Editing a nanobody against a bacterial transcriptional regulator

The target is a bacterial transcriptional regulator, possibly a single domain of it: MPTRDYKTSLYEELQDPEFAVAYLNAALEEGSQDVFLLHLRDVAEAWGGMGKLAGETHLAREALYRMLGENGNPQLSSLDKILQALGLRLAVSQGSSV

The starting nanobody, numbered sequentially rather than by an antibody scheme: QVQLQESGGGLVQAGGSLRLSCKASGISSRLDLMTWYRQAPGKERELVALIISEDGPHTVDSVKGRFTISRDNVQNTVYLEMNNLKPEDTAVYYCNAYSRSGQGAYWGQGTQVTVSS

Predicted structure:
Amino acid sequence: MPTRDYKTSLYEELQDPEFAVAYLNAALEEGSQDVFLLHLRDVAEAWGGMGKLAGETHLAREALYRMLGENGNPQLSSLDKILQALGLRLAVSQGSSV
Amino acid sequence: QVQLQESGGGLVQAGGSLRLSCKASGISSRLDLMTWYRQAPGKERELVALIISEDGPHTVDSVKGRFTISRDNVQNTVYLEMNNLKPEDTAVYYCNAYSRSGQGAYWGQGTQVTVSS
């Protein structure tokens, strides 16, 4: 019966790094760039906010919002900086082909 | 109002299988994320799997290869196929769903899974 506010509830769960990684990886599995960038923005907001991320990446706050927005297309180098600032990294794994 | 109803729990012997279902009713908005958690007596609730679309599933390492999450967007139902069950999988399993456009997070009441030796 209790309905909780979406952002409050999601951001509480995102404090768990395992949940945050699962949240990002599910978006990568789905394959939509827009969904992945949305999930990454959610993680960034939950883990200290875009201002903190801007400081750590040396990117303008407005540029971060644009890169992680609906039509964002960050360069690989920018994505790498963002992930490193969040304590994450990209990895390549073999697909499940069986 | 939105309601999540889990079903499919029960008593099963180690090595067995169960299929959990979670049906969402009263939804006028898309469910963007559906999640299975579990909580054993005396332990904290833990993530088991989540799914954002038919092509966006994810299971945690402790159940990888044994559990599969899937969803039916027409029926607004998420499933958890549990195979090769072990006594440590004994817990109450909870379904949770999030709607960005509906701005809501919803929880089911849980279904008991008991795995005996």
């Amino acid at each position: 019966m209790p309905t909780r506010d979406y952002k409050t509830s999601l951001y509480e769960e995102l404090q768990d790094p395992e949940f945050a990684v699962a949240y990002l990886n599910a978006a990568l599995e789905e394959g939509s760039q827009d969904v992945f960038l949305l999930h990454l923005r959610d993680v960034a907001e939950a883990w200290g906010g875009m201002g903190k991320l801007a400081g750590e990446t040396h990117l303008a706050r407005e540029a971060l919002y644009r890169m992680l927005g609906e039509n964002g297309n960050p360069q690989l180098s920018s994505l790498d900086k963002i992930l490193q600032a969040l304590g994450l990294r990209l990895a390549v794994s073999q697909g499940s082909s069986v | 109002q939105v309601q999540l109803q889990e079903s499919g729990g029960g008593l099963v012997q180690a090595g067995g299988s169960l299929r959990l279902s979670c049906k969402a009713s009263g939804i006028s908005s898309r469910l963007d994320l559906m999640t299975w958690y579990r909580q054993a007596p005396g332990k904290e609730r833990e993530l088991v799997a989540l799914i954002i679309s038919e092509d966006g599933p994810h299971t945690v390492d402790s159940v990888k290869g044994r559990f599969t999450i899937s969803r039916d967007n027409v029926q607004n139902t998420v499933y958890l196929e549990m195979n090769n069950l072990k006594p440590e999988d004994t817990a109450v399993y909870y379904c949770n769903a999030y709607s960005r456009s509906g701005q809501g997070a919803y929880w089911g009441q849980g279904t008991q899974v008991t795995v005996s030796s």

Every structure and binding outcome here is computed from a modeled interface, not measured.

I52L, placed in CDR2 of the starting design, leaves predicted binding about where it was. Leucine packs against target A26, A27, E30 and H39, just as isoleucine does. Nearby, binder D55 loses its backbone hydrogen bond to target E30, while binder E54 comes to rest against that residue. The site seems to accept either branched shape, and with nothing gained, I52 stays.

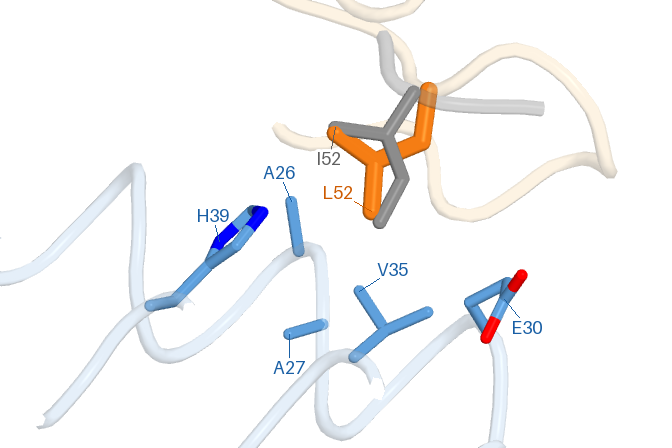
I52L beside target A26, A27, E30 and H39, with the old side chain gray, the new one orange and target residues blue. Only one of the repeated predictions is pictured each time, with dashes for its possible hydrogen bonds; the discussion ignores those that don't recur across predictions.

For Y98R with S99P, both in CDR3, the computed outcome is strongly negative. Binder Y98 lies against target Y6, S9 and L10, while binder S99 only grazes target Y6. The variant has no reliable docked position, so its contacts cannot be read. Losing the aromatic ring could matter, as could proline's restriction of the backbone, but the pair does not separate them.

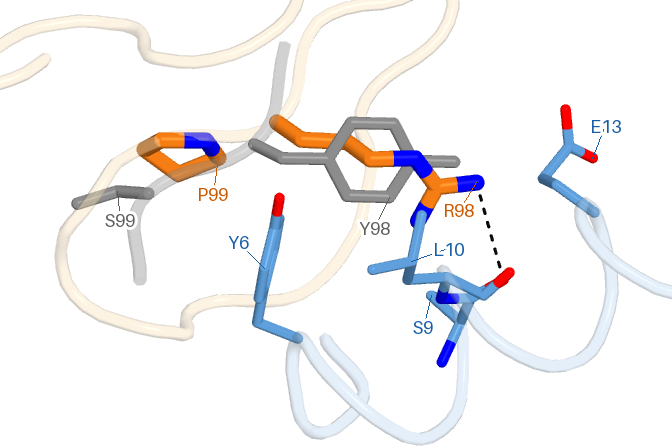
Y98R and S99P with target Y6, S9, L10 and E13.

The verdict on L50F with I52L is a heavy loss of predicted binding. In CDR2, binder L50 sits against target F19, A22 and Y23, and the variant cannot be placed with confidence. Since I52L alone is about neutral, suspicion falls on the phenylalanine, which may be too bulky to fit beside the target's aromatic rings.

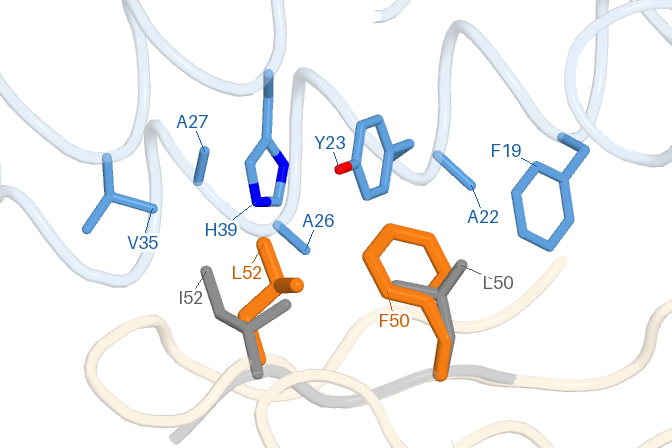
L50F and I52L, laid onto the earlier pose, with target F19, A22, Y23, A26, A27 and H39.

Against the target, the I52E form is predicted to perform far worse than the starting design. No dependable complex emerges. Glutamate would put a negative charge against the methyl groups of target A26 and A27, and near the like charge of target E30. Together with the tolerance for leucine, this suggests that the position needs a nonpolar side chain.

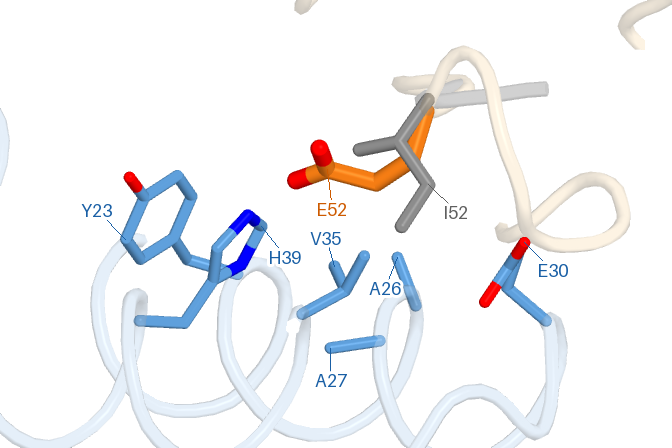
I52E, laid onto the earlier pose, with target A26, A27, E30 and H39.

S99E is likely a major setback. The original serine hardly meets target Y6, yet with glutamate the modeled docking becomes uncertain. The contacts do not explain this. One possibility, also consistent with the proline variant, is that serine helps CDR3 hold its shape.

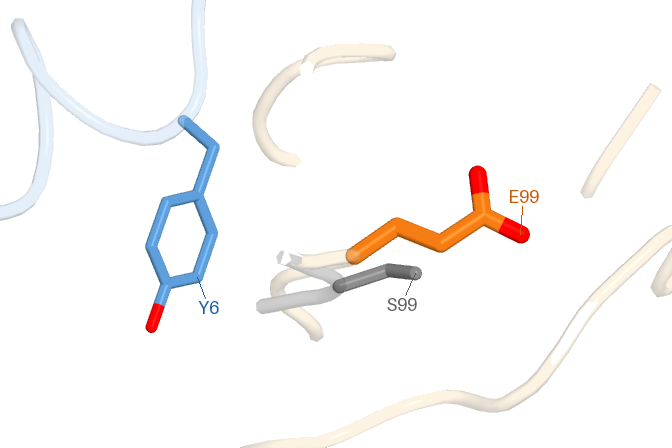
S99E with target Y6.

Putting G56W into CDR2 shifts predicted binding sharply for the worse. Glycine only skims target A26, E29 and E30, whereas tryptophan packs against target E30 and G31. But binder L50 loses target F19, and binder I52 and D55 lose their contacts with target E30. The large ring appears to make its own contacts by displacing its neighbors.

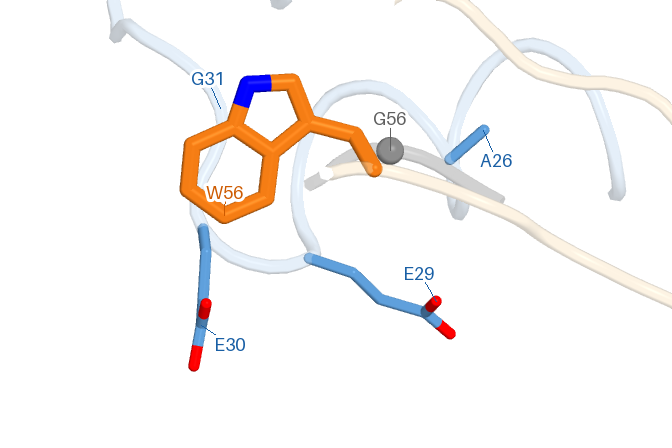
G56W with target A26, E29, E30 and G31.

D55N together with G56W computes as strongly negative for binding. Asparagine could in principle keep the backbone hydrogen bond that binder D55 makes to target E30, but the variant finds no convincing placement. G56W is already damaging alone, so we learn only that D55N does not rescue it.

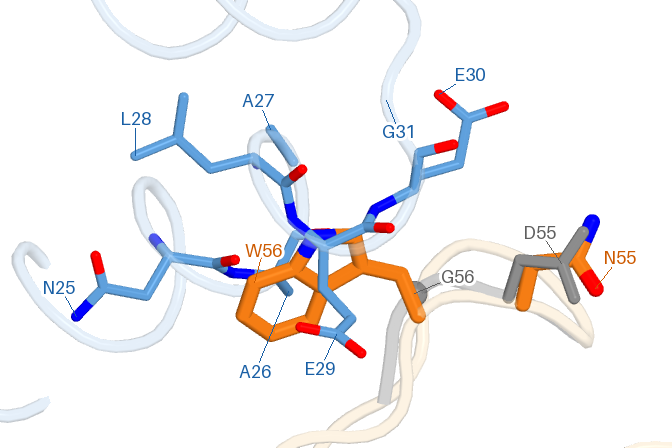
D55N and G56W, laid onto the earlier pose, with target A26, E29, E30 and G31.

The Y98L variant is predicted to be very detrimental. Leucine still touches target Y6, S9 and L10, but other contacts disappear: the salt bridge from binder R45 to target E13, the backbone bond from binder D55 to target E30, and the packing of binder R100 on target L38. A shorter, wholly nonpolar side chain may seat the nanobody differently while touching the same residues.

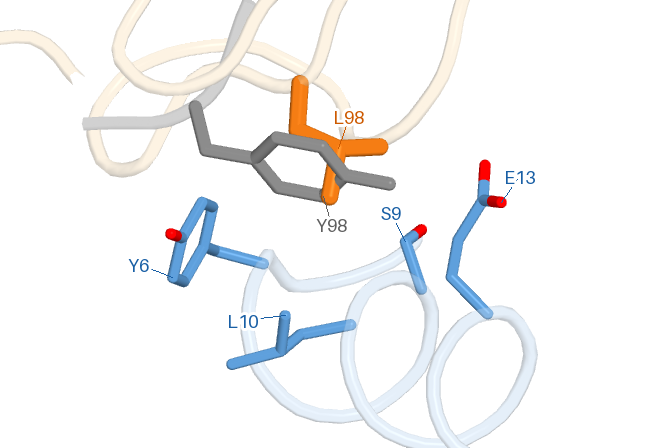
Y98L with target Y6, S9, L10 and E13.

With D55R in CDR2 and Q103D in CDR3, the nanobody is predicted to perform better than the starting design. Binder R55 packs against target E30 and forms a salt bridge with it, and binder S53 gains a hydrogen bond to the same glutamate. Binder D103 still hydrogen bonds to the backbone of target Y6, though it brings a like charge near target D5. Some packing by binder Y37, I52 and V60 is lost. Swapping an acid for a base beside a target acid is a plausible source of the gain, but neither edit is tested alone. Both carry forward in the best design so far.

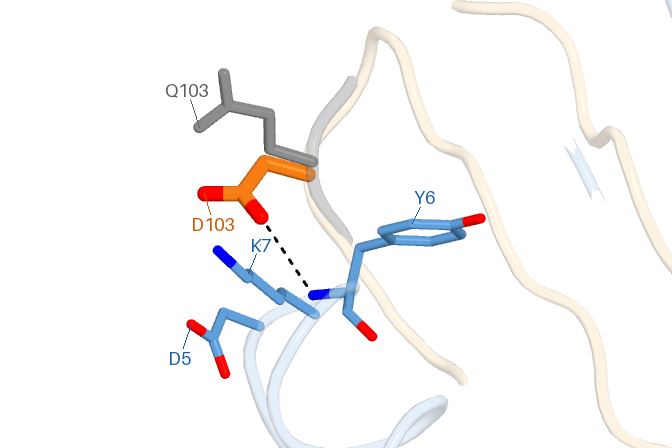
Q103D with target D5, Y6 and K7.

L50I with A105V is likely a setback. Binder I50 keeps leucine's partners, target F19, A22 and Y23. In CDR3, binder V105 keeps the backbone bond to target R4, adds one to target T3 and packs on target S9. However, binder S53 loses its bond to target E30, and binder R100 leaves target L38. These losses may outweigh the additions, though neither edit can be singled out.

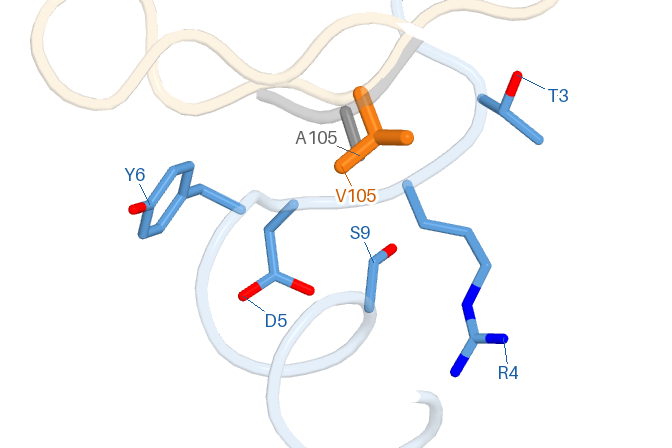
A105V with target T3, R4, Y6 and S9.

G56I, added to the best design so far, moves predicted binding far in the unfavorable direction. The variant yields no trustworthy complex. As with tryptophan, there may be too little room beside target A26, E29 and E30, or the loop may need a backbone conformation that glycine adopts most easily.

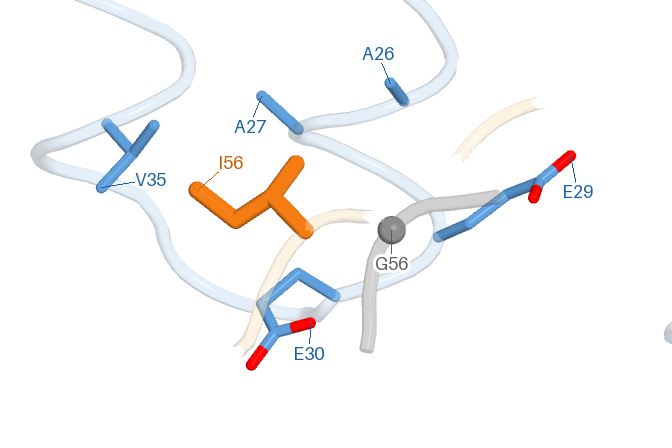
G56I with target A26, E29 and E30.

Computed against the best design so far, L33K with R100M is strongly negative. Binder L33, in CDR1, rests on target Y23. Binder R100, in CDR3, hydrogen bonds to target Y6, packs on Y6 and L38, and pairs with target D42. The variant's placement is unresolved. One edit charges a nonpolar contact and the other removes a paired charge, so either could be responsible.

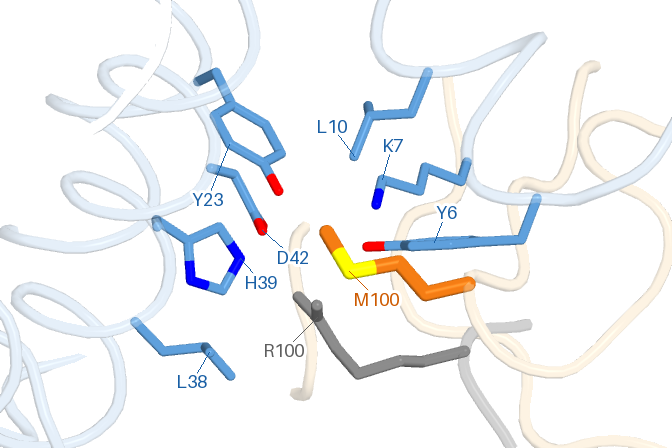
L33K and R100M, laid onto the earlier pose, with target Y6, Y23, L38 and D42.

The predicted verdict on H58D is severely detrimental. The histidine ring in CDR2 lies along a target helix at A22, N25 and A26, and without it no confident docking is found. Aspartate probably covers this surface poorly, and its charge is costly to shield from water against alanines.

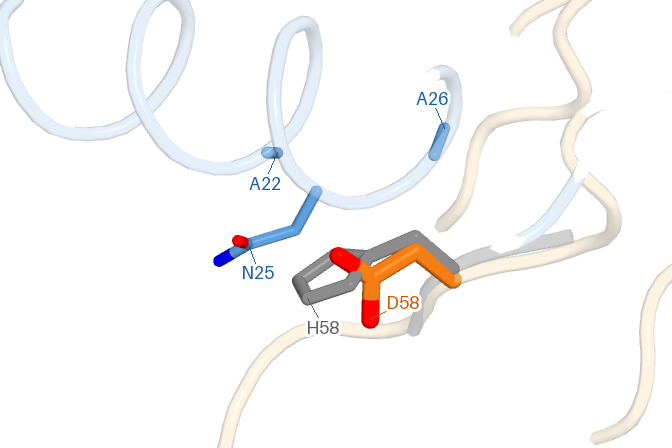
H58D, laid onto the earlier pose, with target A22, N25 and A26.

The Y98K form is expected to bind better than the best design so far. Lysine keeps the packing on target Y6, S9 and L10 and adds a salt bridge to target E13. Binder Y37 regains its packing on target E13 and binder I52 on target E30, while binder S53 loses its hydrogen bond. Lysine's hydrocarbon stem seems to stand in for the ring, and its tip offers a charge that leucine cannot. Arginine is also positive, but it came with S99P in an earlier background, so its own effect is unknown. Y98K is kept.

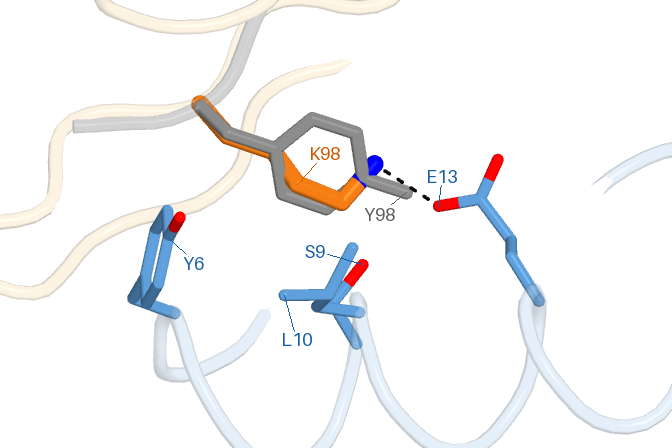
Y98K with target Y6, S9, L10 and E13.

I52M with R55F is likely a large step backward. Binder M52 retains isoleucine's contacts and also reaches target V35. Binder F55, however, makes only glancing contact with target E30, where arginine supplies packing, a salt bridge and a hydrogen bond to the backbone. Binder L50 also loses target Y23, and binder P57 loses target E29. The missing charge pair is a reasonable suspect, but methionine may contribute.

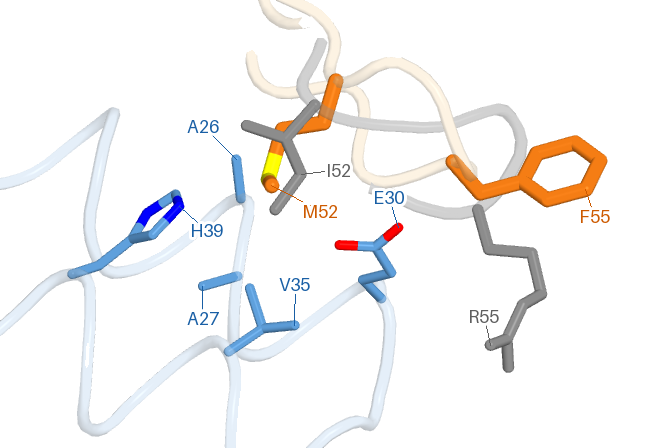
I52M and R55F with target A26, A27, E30, V35 and H39.

P57A in CDR2 and G104A in CDR3 together shift predicted binding favorably. Binder A57 largely gives up proline's contact with target E29, while binder A104 packs on target P2, which glycine scarcely reaches. Binder K98 gains a hydrogen bond to target S9, binder A105 gains one to target T3, and binder L47 meets target E18, although binder R55 stops packing on target E30. CDR3 may now sit more snugly along the target's N-terminal stretch. The credit belongs to the pair, and both edits join the best design so far.

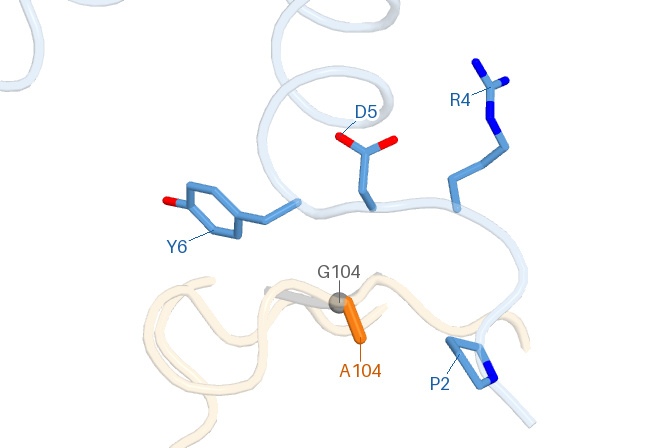
G104A with target P2, R4, D5 and Y6.

For L50P with G56S, the calculation comes out strongly negative. Binder S56 packs on target E30 and hydrogen bonds to its side chain and backbone. Binder P50, though, keeps only target A22, losing F19 and Y23, and the new hydrogen bonds from binder K98 and A105 vanish. The lost aromatic packing could explain the result, as could proline's disruption of a strand or the removal of glycine.

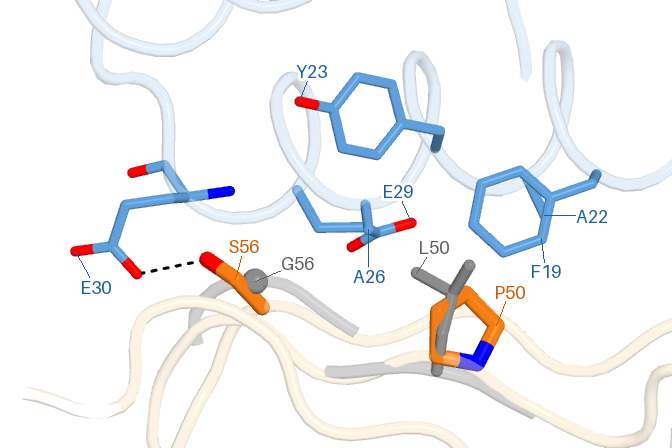
L50P and G56S with target F19, A22, Y23 and E30.

The variant carrying G56Y and A104I is judged highly detrimental to predicted binding. It has no credible docked arrangement. Tyrosine fits the pattern of bulky replacements at binder position 56, which leaves open whether isoleucine could take alanine's place against target P2.

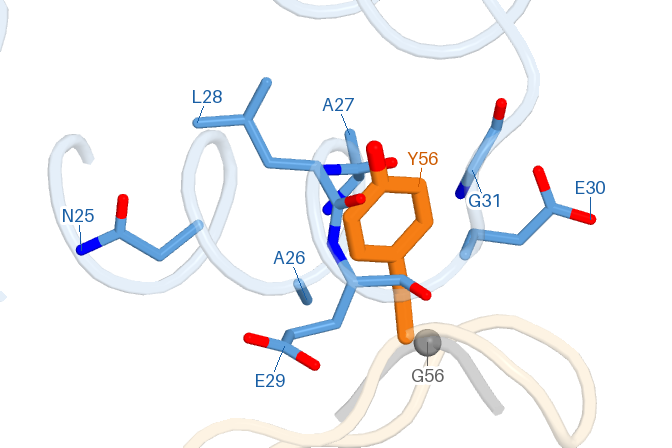
G56Y, laid onto the earlier pose, with target A26, E29, E30 and G31.

With G56P and A105E, predicted binding is far worse than for the best design so far. Binder P56 just brushes target E29. Binder E105 forms a salt bridge with target R4 and a hydrogen bond with target S9, but loses alanine's bonds to target T3 and sits near the like charge of target E13. Binder H58 also loses target A26, and binder L47 loses target E18. Either edit may be at fault, and a new salt bridge evidently does not guarantee a gain.

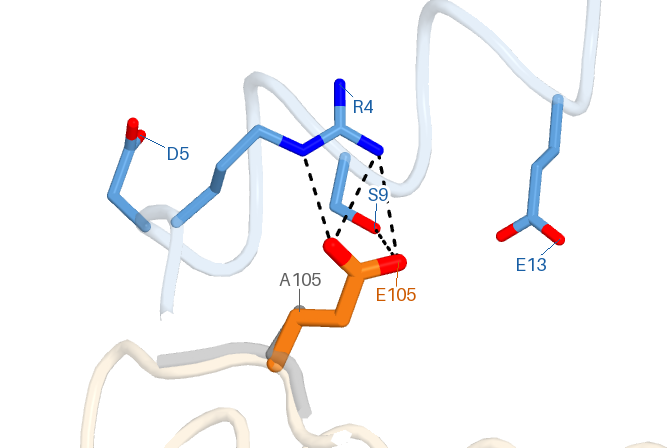
A105E with target R4, D5, S9 and E13.

The best design overall carries D55R, P57A, Y98K, Q103D and G104A. Its modeled interface is confident, and it is predicted to bind far better than the starting nanobody.

Its sequence is: QVQLQESGGGLVQAGGSLRLSCKASGISSRLDLMTWYRQAPGKERELVALIISERGAHTVDSVKGRFTISRDNVQNTVYLEMNNLKPEDTAVYYCNAKSRSGDAAYWGQGTQVTVSS

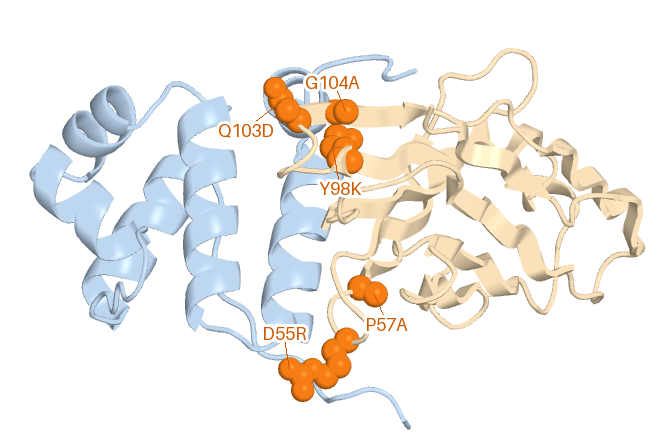
The final complex, with the target pale blue, the binder pale orange and the side chains that differ from the start as orange spheres.

The predictions favor a binder that covers the target's helical surface around F19, A22, Y23 and A26 with moderately sized, largely nonpolar side chains. Binder L33, L47, L50, I52 and H58 provide this cover, helped by Y37 on target F19. Leucine is the favored residue at binder position 50, isoleucine or leucine at 52, and histidine at 58. Binder position 56 is best left as glycine, since every variant that replaces it fares far worse, although only tryptophan and isoleucine are tested alone.

Around target Y6, S9, L10 and E13, the models favor a side chain at binder position 98 that both packs and ends in a positive charge, as lysine does, with binder Y37 also hydrogen bonding to target E13. Binder R100 and D103 bond to target Y6, while the alanines at 104 and 105 lie along the target's N-terminal loop, the first packing and the second making backbone bonds. Arginine at binder position 55 is favored with less certainty: it arrives with another edit, and its salt bridge to target E30, like that from binder R100 to target D42, is absent from the final model.

The predictions argue against acidic residues at binder positions 52, 58 and 99, leucine at 98, bulk at 56, and new contacts that come at the expense of established ones.